# Mutating a nanobody against a DUF2442 domain protein

The target is a bacterial DUF2442 domain-containing protein.

Target sequence: MAAAERRHTRAIAWDHTGDGVVPYRATIDGRVHEIRINDFPAEPLYTLLVDGEEVEDLDDWPVAWTRPATPQALLDKLANAKRT

Starting nanobody, numbered sequentially: QVQLQESGGGLVQAGGSLRLSCAASGRTFSINAIGWFRKAPGKEREFVAAIRLINGKLYYADSVKGRFAFSRDNAKNTVYLQMNSLKPEDTAVYYCVALVKYIIGNSGKFHIAYWGQGTQVTVSS

The predicted pose of the binder on its target:
């Protein structure tokens, strides 16, 4: 809880990975942080991973975190995508 | 690309009812799940209810089970949340969300969440 509260209040500008399921990454204090978009609603919407390990599930982004714009290359791929 | 438009929010007294609507447009056949989250002042957004479209399974947060009912109208690409026995703690902005899952050849899976702008529900005591 205390670590999550510190993480949630820290200003973090996330980068886009180009990956479709784990689209967000930031390196914080030398550790790789990633956000995965899960198979909602069977799973919570987001999971935070730190160095590949699941550390918390999230329904919302903390206000201190900034999401990157979706890269045009990914938007182009999605324009031609089929549904699953 | 999916666009979502909520409606049906408002002010209601405790014990009352409201029905929220979420109309989806765009590539709606790509939607794998659609549902509702809510954000109360000073709190993070929380899950309320959703449907997994492939199998029709409904999911509800424990706090709303038995009081809220999810339904859909496929002809209009619209889902509804019937909210009964409303309590002051149900006061929040309610957001519609759609999860779209794609597979792009050998490029892999993509999960995209699309959100509406929200509709305010206020339950007075």
């Amino acid at each position: 809880m205390a670590a999550a509260e510190r993480r949630h209040t820290r200003a973090i500008a996330w980068d886009h990975t180009g990956d479709g399921v784990v689209p967000y990454r930031a390196t914080i204090d030398g550790r790789v942080h990633e956000i995965r978009i899960n198979d909602f609603p069977a799973e919570p919407l987001y999971t935070l991973l730190v160095d590949g390990e699941e550390v918390e599930d999230l329904d919302d982004w903390p206000v201190a975190w900034t999401r990157p714009a979706t890269p045009q290359a990914l938007l182009d791929k999605l324009a031609n995508a089929k549904r699953t | 690309q999916v666009q979502l438009q909520e409606s049906g929010g408002g002010l209601v007294q405790a014990g009352g009812s409201l029905r929220l609507s979420c109309a989806a447009s765009g590539r709606t056949f790509s939607i794998n799940a659609i549902g509702w989250f809510r954000k109360a002042p000073g709190k993070e957004r929380e899950f309320v209810a959703a449907i997994r479209l492939i199998n029709g399974k409904l999911y509800y947060a424990d706090s709303v089970k038995g009081r809220f009912a999810f339904s859909r109208d496929n002809a209009k690409n619209t889902v509804y949340l019937q909210m009964n026995s409303l309590k002051p703690e149900d006061t929040a902005v309610y957001y519609c969300v759609a999860l779209v899952k794609y597979i792009i050849g050998n490029s892999g899976k993509f999960h995209i969440a699309y959100w509406g702008q929200g509709t305010q529900v206020t339950v007075s005591s």

No experiment stands behind these structures or binding outcomes; all are computed predictions.

## Step 1

Evaluated F29E, I51F and L99F. Predicted verdict: a large loss. In the baseline, binder Phe29 rests on target Arg83, and binder Leu99 in CDR3 lies against target Asp39 and Phe40. A ring at 99 may crowd that spot, but the variant cannot be placed reliably, so the cause is uncertain.

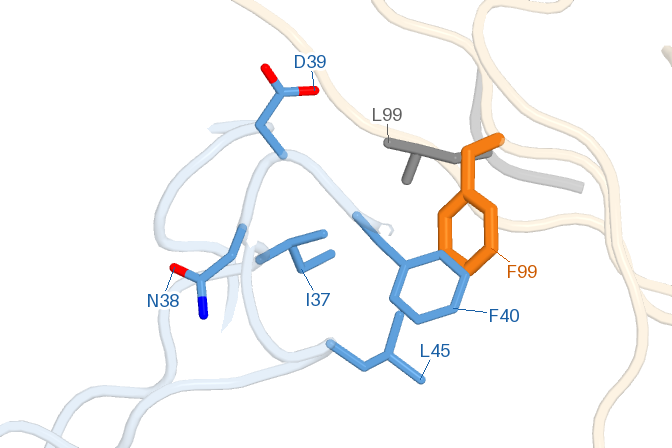
L99F beside target Asp39 and Phe40, with the old side chain gray, the new one orange and target residues blue. Each close-up shows one of several predicted models, with close polar atoms joined by dashes; a bond that most other predictions lack is treated as absent in the text.

## Step 2

Given S30G, Y59G and I104P, the variant is expected to fall far short of the baseline in binding. No dependable complex emerges. Glycine removes the ring covering target Pro41 and Ala42, while proline replaces the isoleucine touching target Lys77, Leu78 and Ala81. Either could cost nonpolar contact.

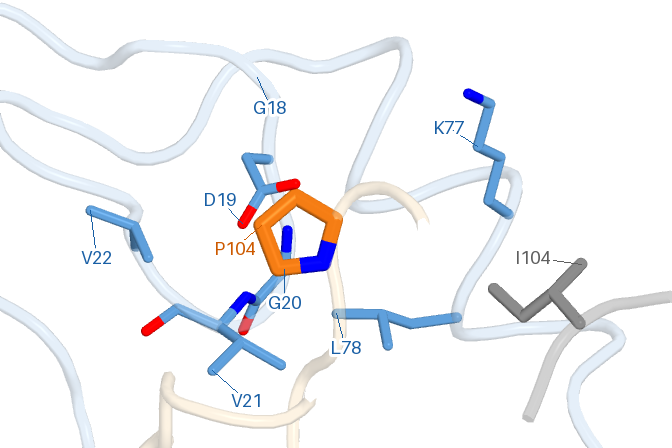
I104P laid onto the earlier design's pose, near target Lys77 and Leu78.

## Step 3

Together, F29L, L99R and H111F are predicted to reduce affinity sharply. The binding mode is unresolved. Arginine brings charge next to target Phe40, perhaps unfavorably, and phenylalanine has no polar atoms to offer where binder His111 hydrogen-bonds to the backbone of target Ile37.

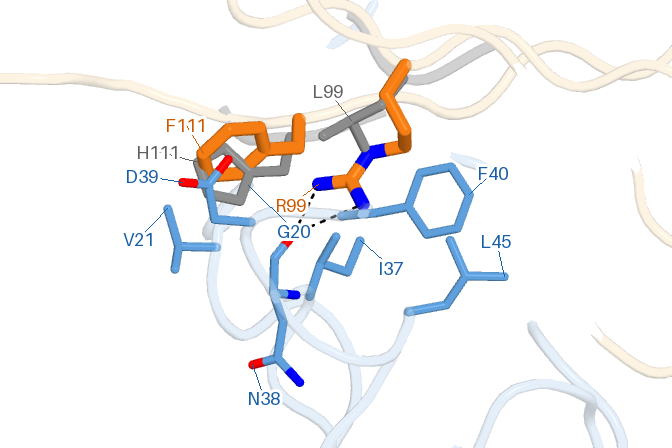
H111F and L99R with target Ile37, Asp39 and Phe40.

## Step 4

Evaluated S30H, I34M and K109I. Predicted verdict: a loss. Binder Ser30 and Ile34 make no lasting contact, and Lys109 only grazes target Gly20 and Val21. With the variant's placement uncertain, the contacts do not explain the drop.

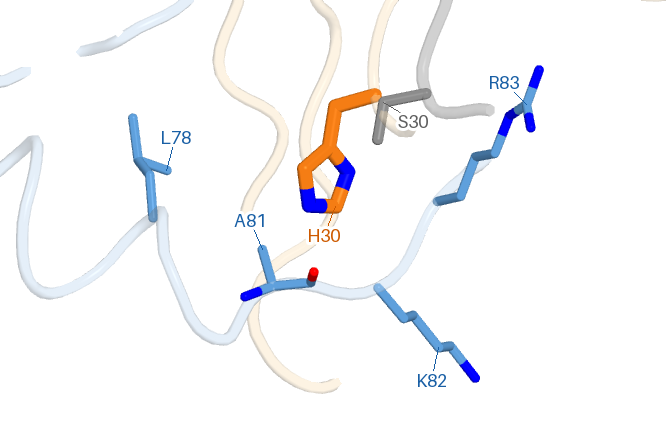
S30H near target Ala81, Lys82 and Arg83.

## Step 5

With R27N, N32K and A33V, binding is expected to fall well below the baseline. In CDR1, Arg27 hydrogen-bonds to the backbone of target Ala81, and Ala33 sits against target Phe40 and Pro41. Asparagine may be too short and valine too bulky, though no trustworthy model is available to check.

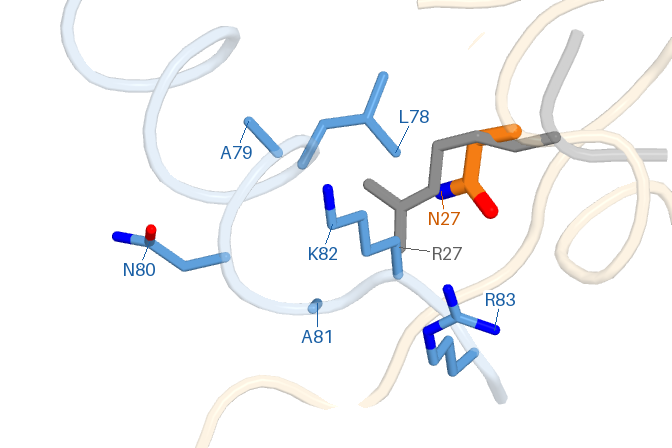
R27N near target Leu78 and Ala81.

## Step 6

The R27I, K101Y and F110N combination is modelled as affinity-reducing. Its orientation is uncertain. It gives up binder Lys101's salt bridge to target Asp39 and the Phe110 ring that covers target Gly20, Leu74 and Leu78. Both are plausible costs.

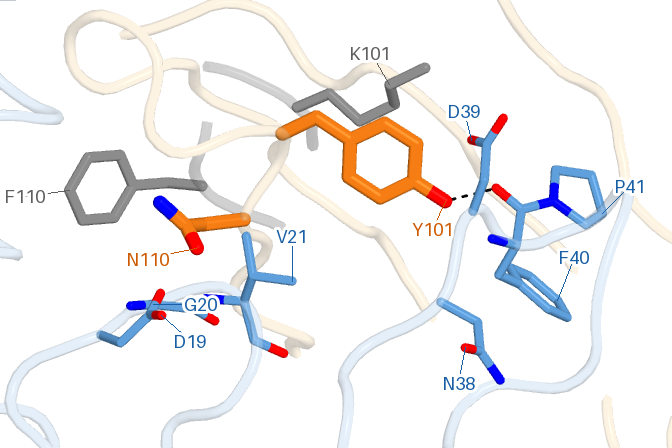
F110N and K101Y with target Gly20 and Asp39.

## Step 7

Evaluated I103L, H111K and A113I. Predicted verdict: a large gain. Binder Lys111 keeps histidine's hydrogen bonds to the backbone of target Gly20 and Ile37 and adds a salt bridge to Asp39, as binder Arg52 loses its own. Where alanine only brushed target Leu45, Ile113 fits against both Ile37 and Leu45. Leu103 stays peripheral. Charge pairing and fuller hydrophobic packing probably both help, and all three mutations enter the baseline.

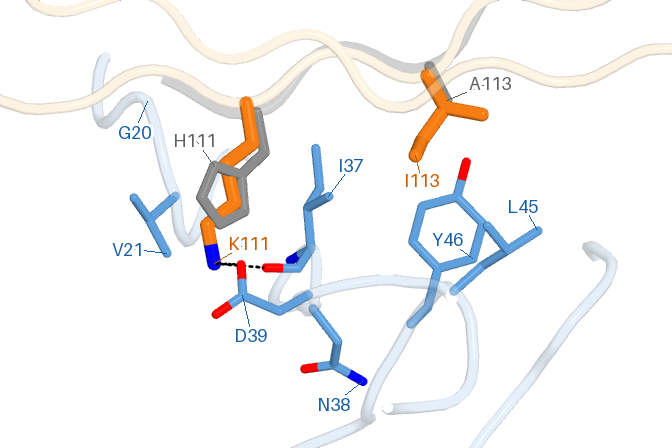
H111K and A113I with target Ile37, Asp39 and Leu45.

## Step 8

Given R27L, F29S and K111Y, the variant is expected to roughly equal the baseline. Binder Leu27 trades backbone hydrogen bonds for contact with target Lys82. Tyr111 keeps the backbone bond to target Gly20, but neither it nor Lys101 pairs with Asp39. Binder Asn32 and Arg52 engage that aspartate instead, which may compensate. The baseline stays.

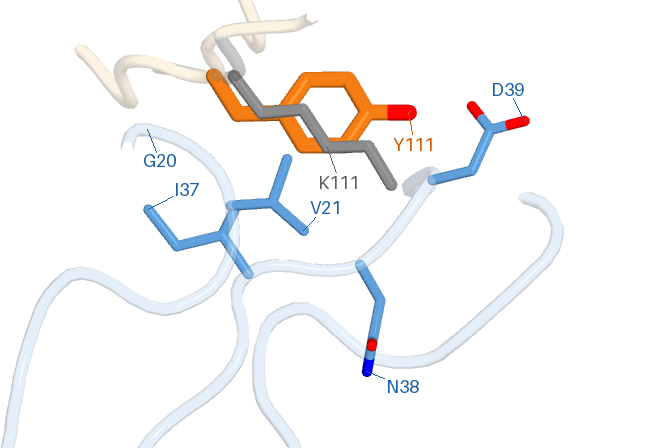
K111Y with target Gly20, Ile37 and Asn38.

## Step 9

The F29L, A50V and L103D variant is predicted to lose much affinity. Binder Val50 in CDR2 touches target Phe40 and Pro41 as alanine did, but binder Phe47 loses Phe40 and Tyr59 loses Ala42, suggesting that the extra bulk displaces its neighbors. Leu29 and Asp103 find no stable partners.

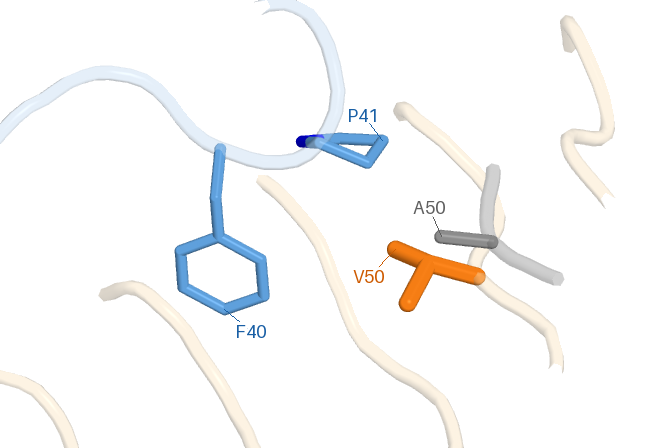
A50V with target Phe40 and Pro41.

## Step 10

Evaluated A50L, I104N and F110T. Predicted verdict: a large loss. The variant has no reliable placement. Binder position 50 grows again, while both CDR3 substitutions put polar groups where hydrophobic side chains covered target Leu78, probably a poor match for that helix surface.

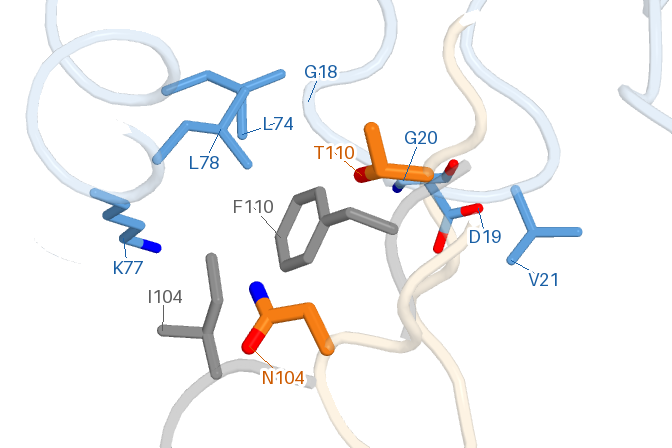
F110T and I104N laid onto the earlier design's pose, near target Leu74, Lys77 and Leu78.

## Step 11

With R27N, L99H and I113V, the variant is expected to bind far more weakly than the baseline. Binder Asn27 loses arginine's hydrogen bonds to the backbone of target Leu78, Ala79 and Ala81. His99 still touches target Phe40 and bonds to the Asn38 backbone, while Val113 retains Ile37 and Leu45 and adds Tyr46. Every replacement of Leu99 so far accompanies a large drop, hinting that leucine fits best, though none is isolated.

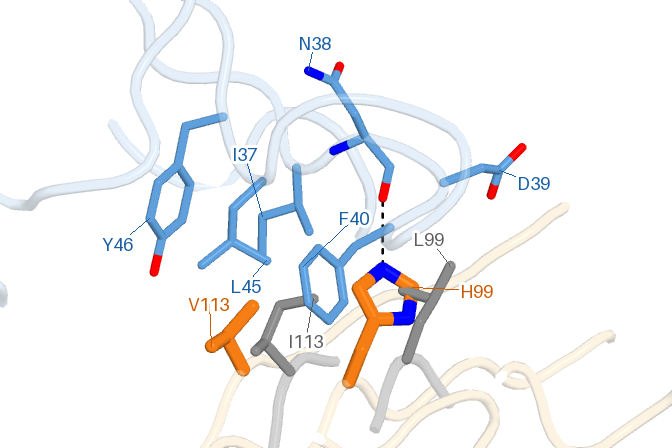
L99H and I113V with target Asn38, Phe40 and Leu45.

## Step 12

Together, F29L, Y59F and K111Y are modelled as about affinity-neutral, and are not kept. Binder Phe59 preserves contact with target Pro41 and Ala42, so the hydroxyl looks dispensable. With Tyr111, binder Asn32 and Arg52 again take over at target Asp39, suggesting that the aspartate accepts different partners.

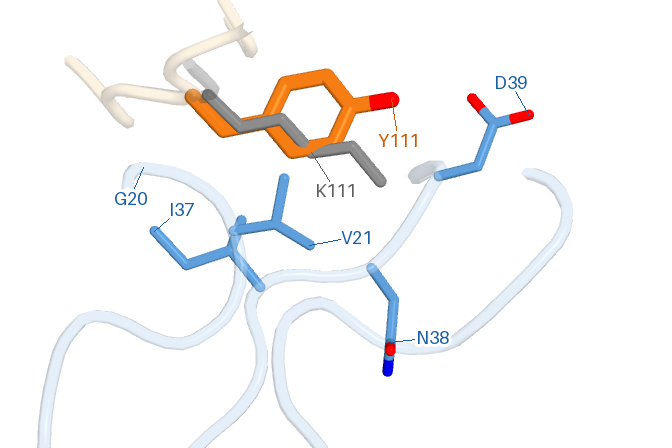
K111Y with target Gly20, Val21 and Ile37.

## Step 13

Evaluated S30R, A33V and F110D. Predicted verdict: a large loss. No credible complex forms in the model. Valine again enlarges the binder residue facing target Phe40, and aspartate would put a charge against target Leu74 and Leu78, where shedding its water is likely costly.

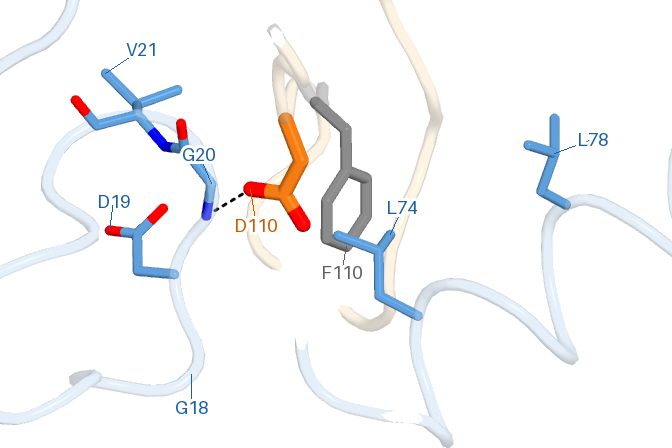
F110D with target Gly20, Leu74 and Leu78.

## Step 14

Given S30Y, G108E and K109I, the variant is expected to surpass the baseline. Unlike serine, binder Tyr30 reaches the target, lying along Ala81, Lys82 and Arg83 and hydrogen-bonding to the Ala81 backbone. Glu108 forms a salt bridge with target Lys77, Ile109 settles on target Val21, and binder Leu103 gains a backbone bond to target Lys82. K109I also appeared in step 4, so its partners seem to matter. All three carry forward.

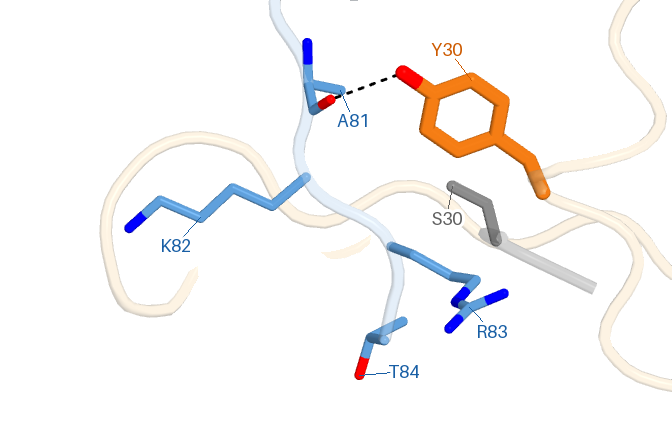
S30Y with target Ala81, Lys82 and Arg83.

## Step 15

The Y30D, G35P and Y59F variant is predicted to be strongly affinity-reducing. Binder Asp30 merely skims target Lys82, giving up tyrosine's broad contact. Pro35 meets target Phe40, but binder Ala33 loses that ring and Phe47 loses Pro41. Since Y59F was tolerated in step 12, the other two are likelier causes.

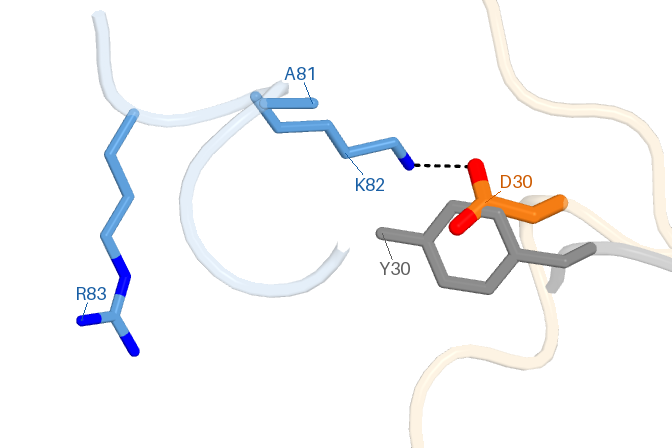
Y30D with target Ala81, Lys82 and Arg83.

## Step 16

Evaluated F29E, A33S and I112F. Predicted verdict: a gain. Binder Ser33 stays against target Phe40 and adds a hydrogen bond to its backbone, apparently small enough to fit where valine may not. Phe112 covers target Thr70 and Leu78, improving on isoleucine's glancing contact with Leu78. Glu29 lies against target Arg83 as phenylalanine did, without a salt bridge. All three join the baseline.

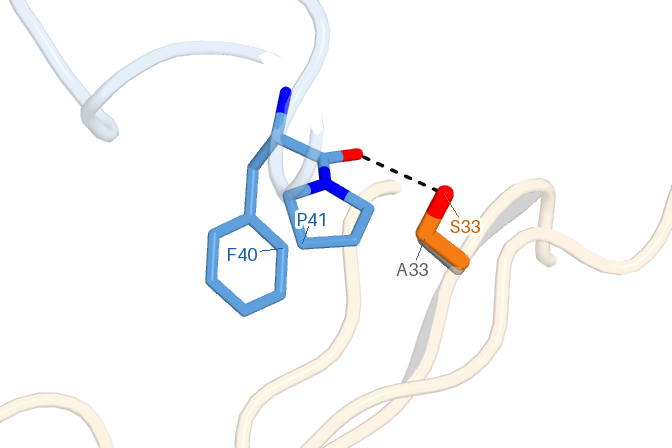
A33S with target Phe40 and Pro41.

## Step 17

With R27M, A50F and F110H, binding is expected to drop far below the baseline. Binder Met27 loses the hydrogen bond to target Leu78's backbone, His110 no longer reaches Leu78, and Tyr30 slips off target Ala81 and Arg83. Phe50 still touches target Phe40 and Pro41. The result fits a preference for a small residue at 50 and a nonpolar one at 110.

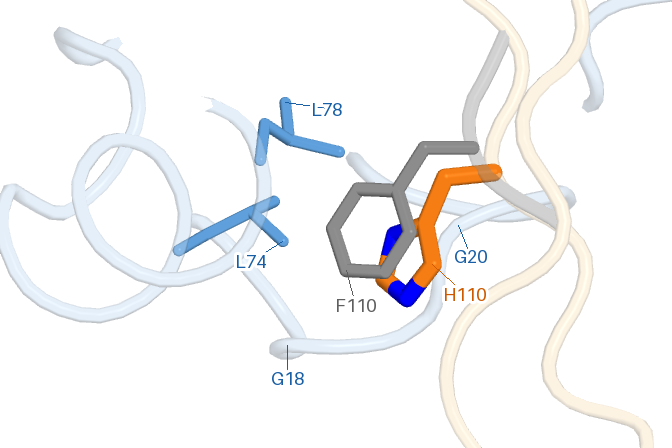
F110H with target Gly20, Leu74 and Leu78.

## Step 18

Together, E29V, Y59F and Y102R are predicted to reduce affinity. Binder Val29 and Phe59 keep their predecessors' contacts. Arg102 hydrogen-bonds to the backbone of target Leu78 but loses tyrosine's contact with Ala81, while binder Arg27 and Tyr30 lose their bonds to Leu78 and Ala81. Arginine may be unsettling this cluster.

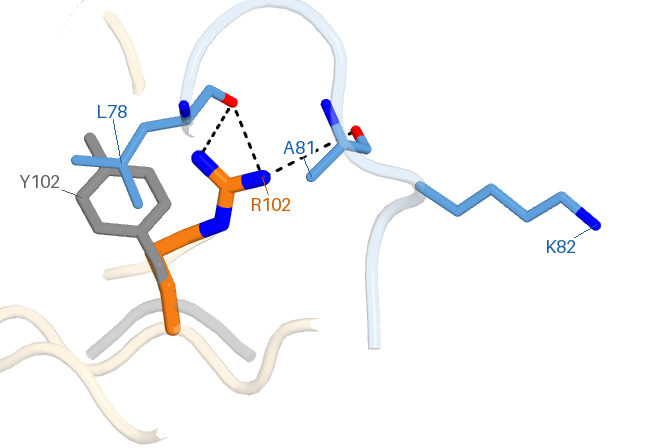
Y102R with target Leu78, Ala81 and Lys82.

## Step 19

Evaluated R52Y, L103Y and F110I. Predicted verdict: about neutral, so the baseline stays. Binder Ile110 keeps target Gly20, Leu74 and Leu78 and adds Lys77, suggesting that hydrophobicity matters more here than a ring. Tyr103 retains the backbone bond to target Lys82. Tyr52 spreads over target Phe40, Pro41 and Ala42 and bonds to the Asp39 backbone, gains perhaps offset as binder Ile104 loses Leu78 and Asn32 loses Thr84.

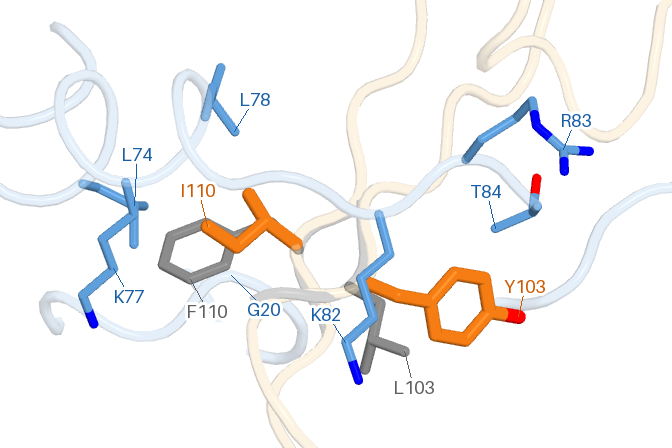
F110I and L103Y with target Leu74, Leu78, Lys82 and Thr84.

## The best design

The step 16 variant is the best overall, with a confidently modelled interface and far better predicted binding than the start. It carries F29E, S30Y, A33S, I103L, G108E, K109I, H111K, I112F and A113I.

Final sequence: QVQLQESGGGLVQAGGSLRLSCAASGRTEYINSIGWFRKAPGKEREFVAAIRLINGKLYYADSVKGRFAFSRDNAKNTVYLQMNSLKPEDTAVYYCVALVKYLIGNSEIFKFIYWGQGTQVTVSS

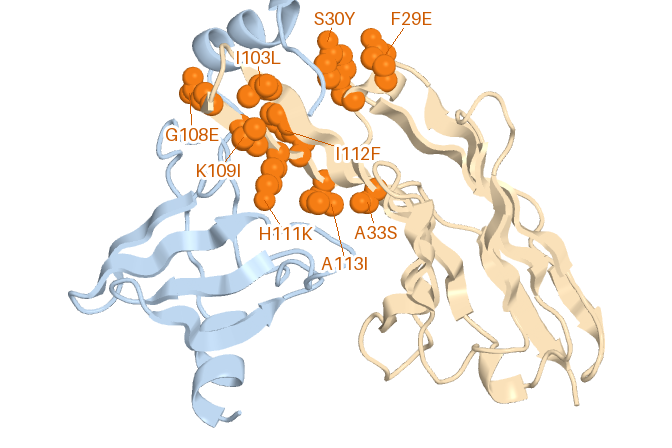
The final complex, with the target pale blue, the binder pale orange and side chains that differ from the start as orange spheres.

## What this target wants

Mutations always came in groups, so these preferences are inferences.

Around target Phe40 and Pro41, the predictions favor a close fit: alanine at binder position 50, serine or alanine at 33, leucine at 99 and an aromatic ring at 59, alongside framework Phe37 and Phe47.

On the target helix bearing Leu74 and Leu78, they favor hydrophobic cover from binder Tyr102, Ile104, Phe112 and phenylalanine or isoleucine at 110. Binder Ile113 extends the nonpolar contact to target Ile37 and Leu45, and Tyr30 covers target Ala81 to Arg83.

The favored charges complement the target's: binder Lys101 and Lys111 at Asp39, Glu108 at Lys77 and framework Arg45 at Asp60. Position 111 also accepts tyrosine, keeping its backbone bond to target Gly20, and position 29 tolerates varied side chains.

The predictions argue against enlarging binder position 50, putting valine at 33, replacing Leu99, shortening Tyr30, or placing polar or charged side chains at 104 and 110.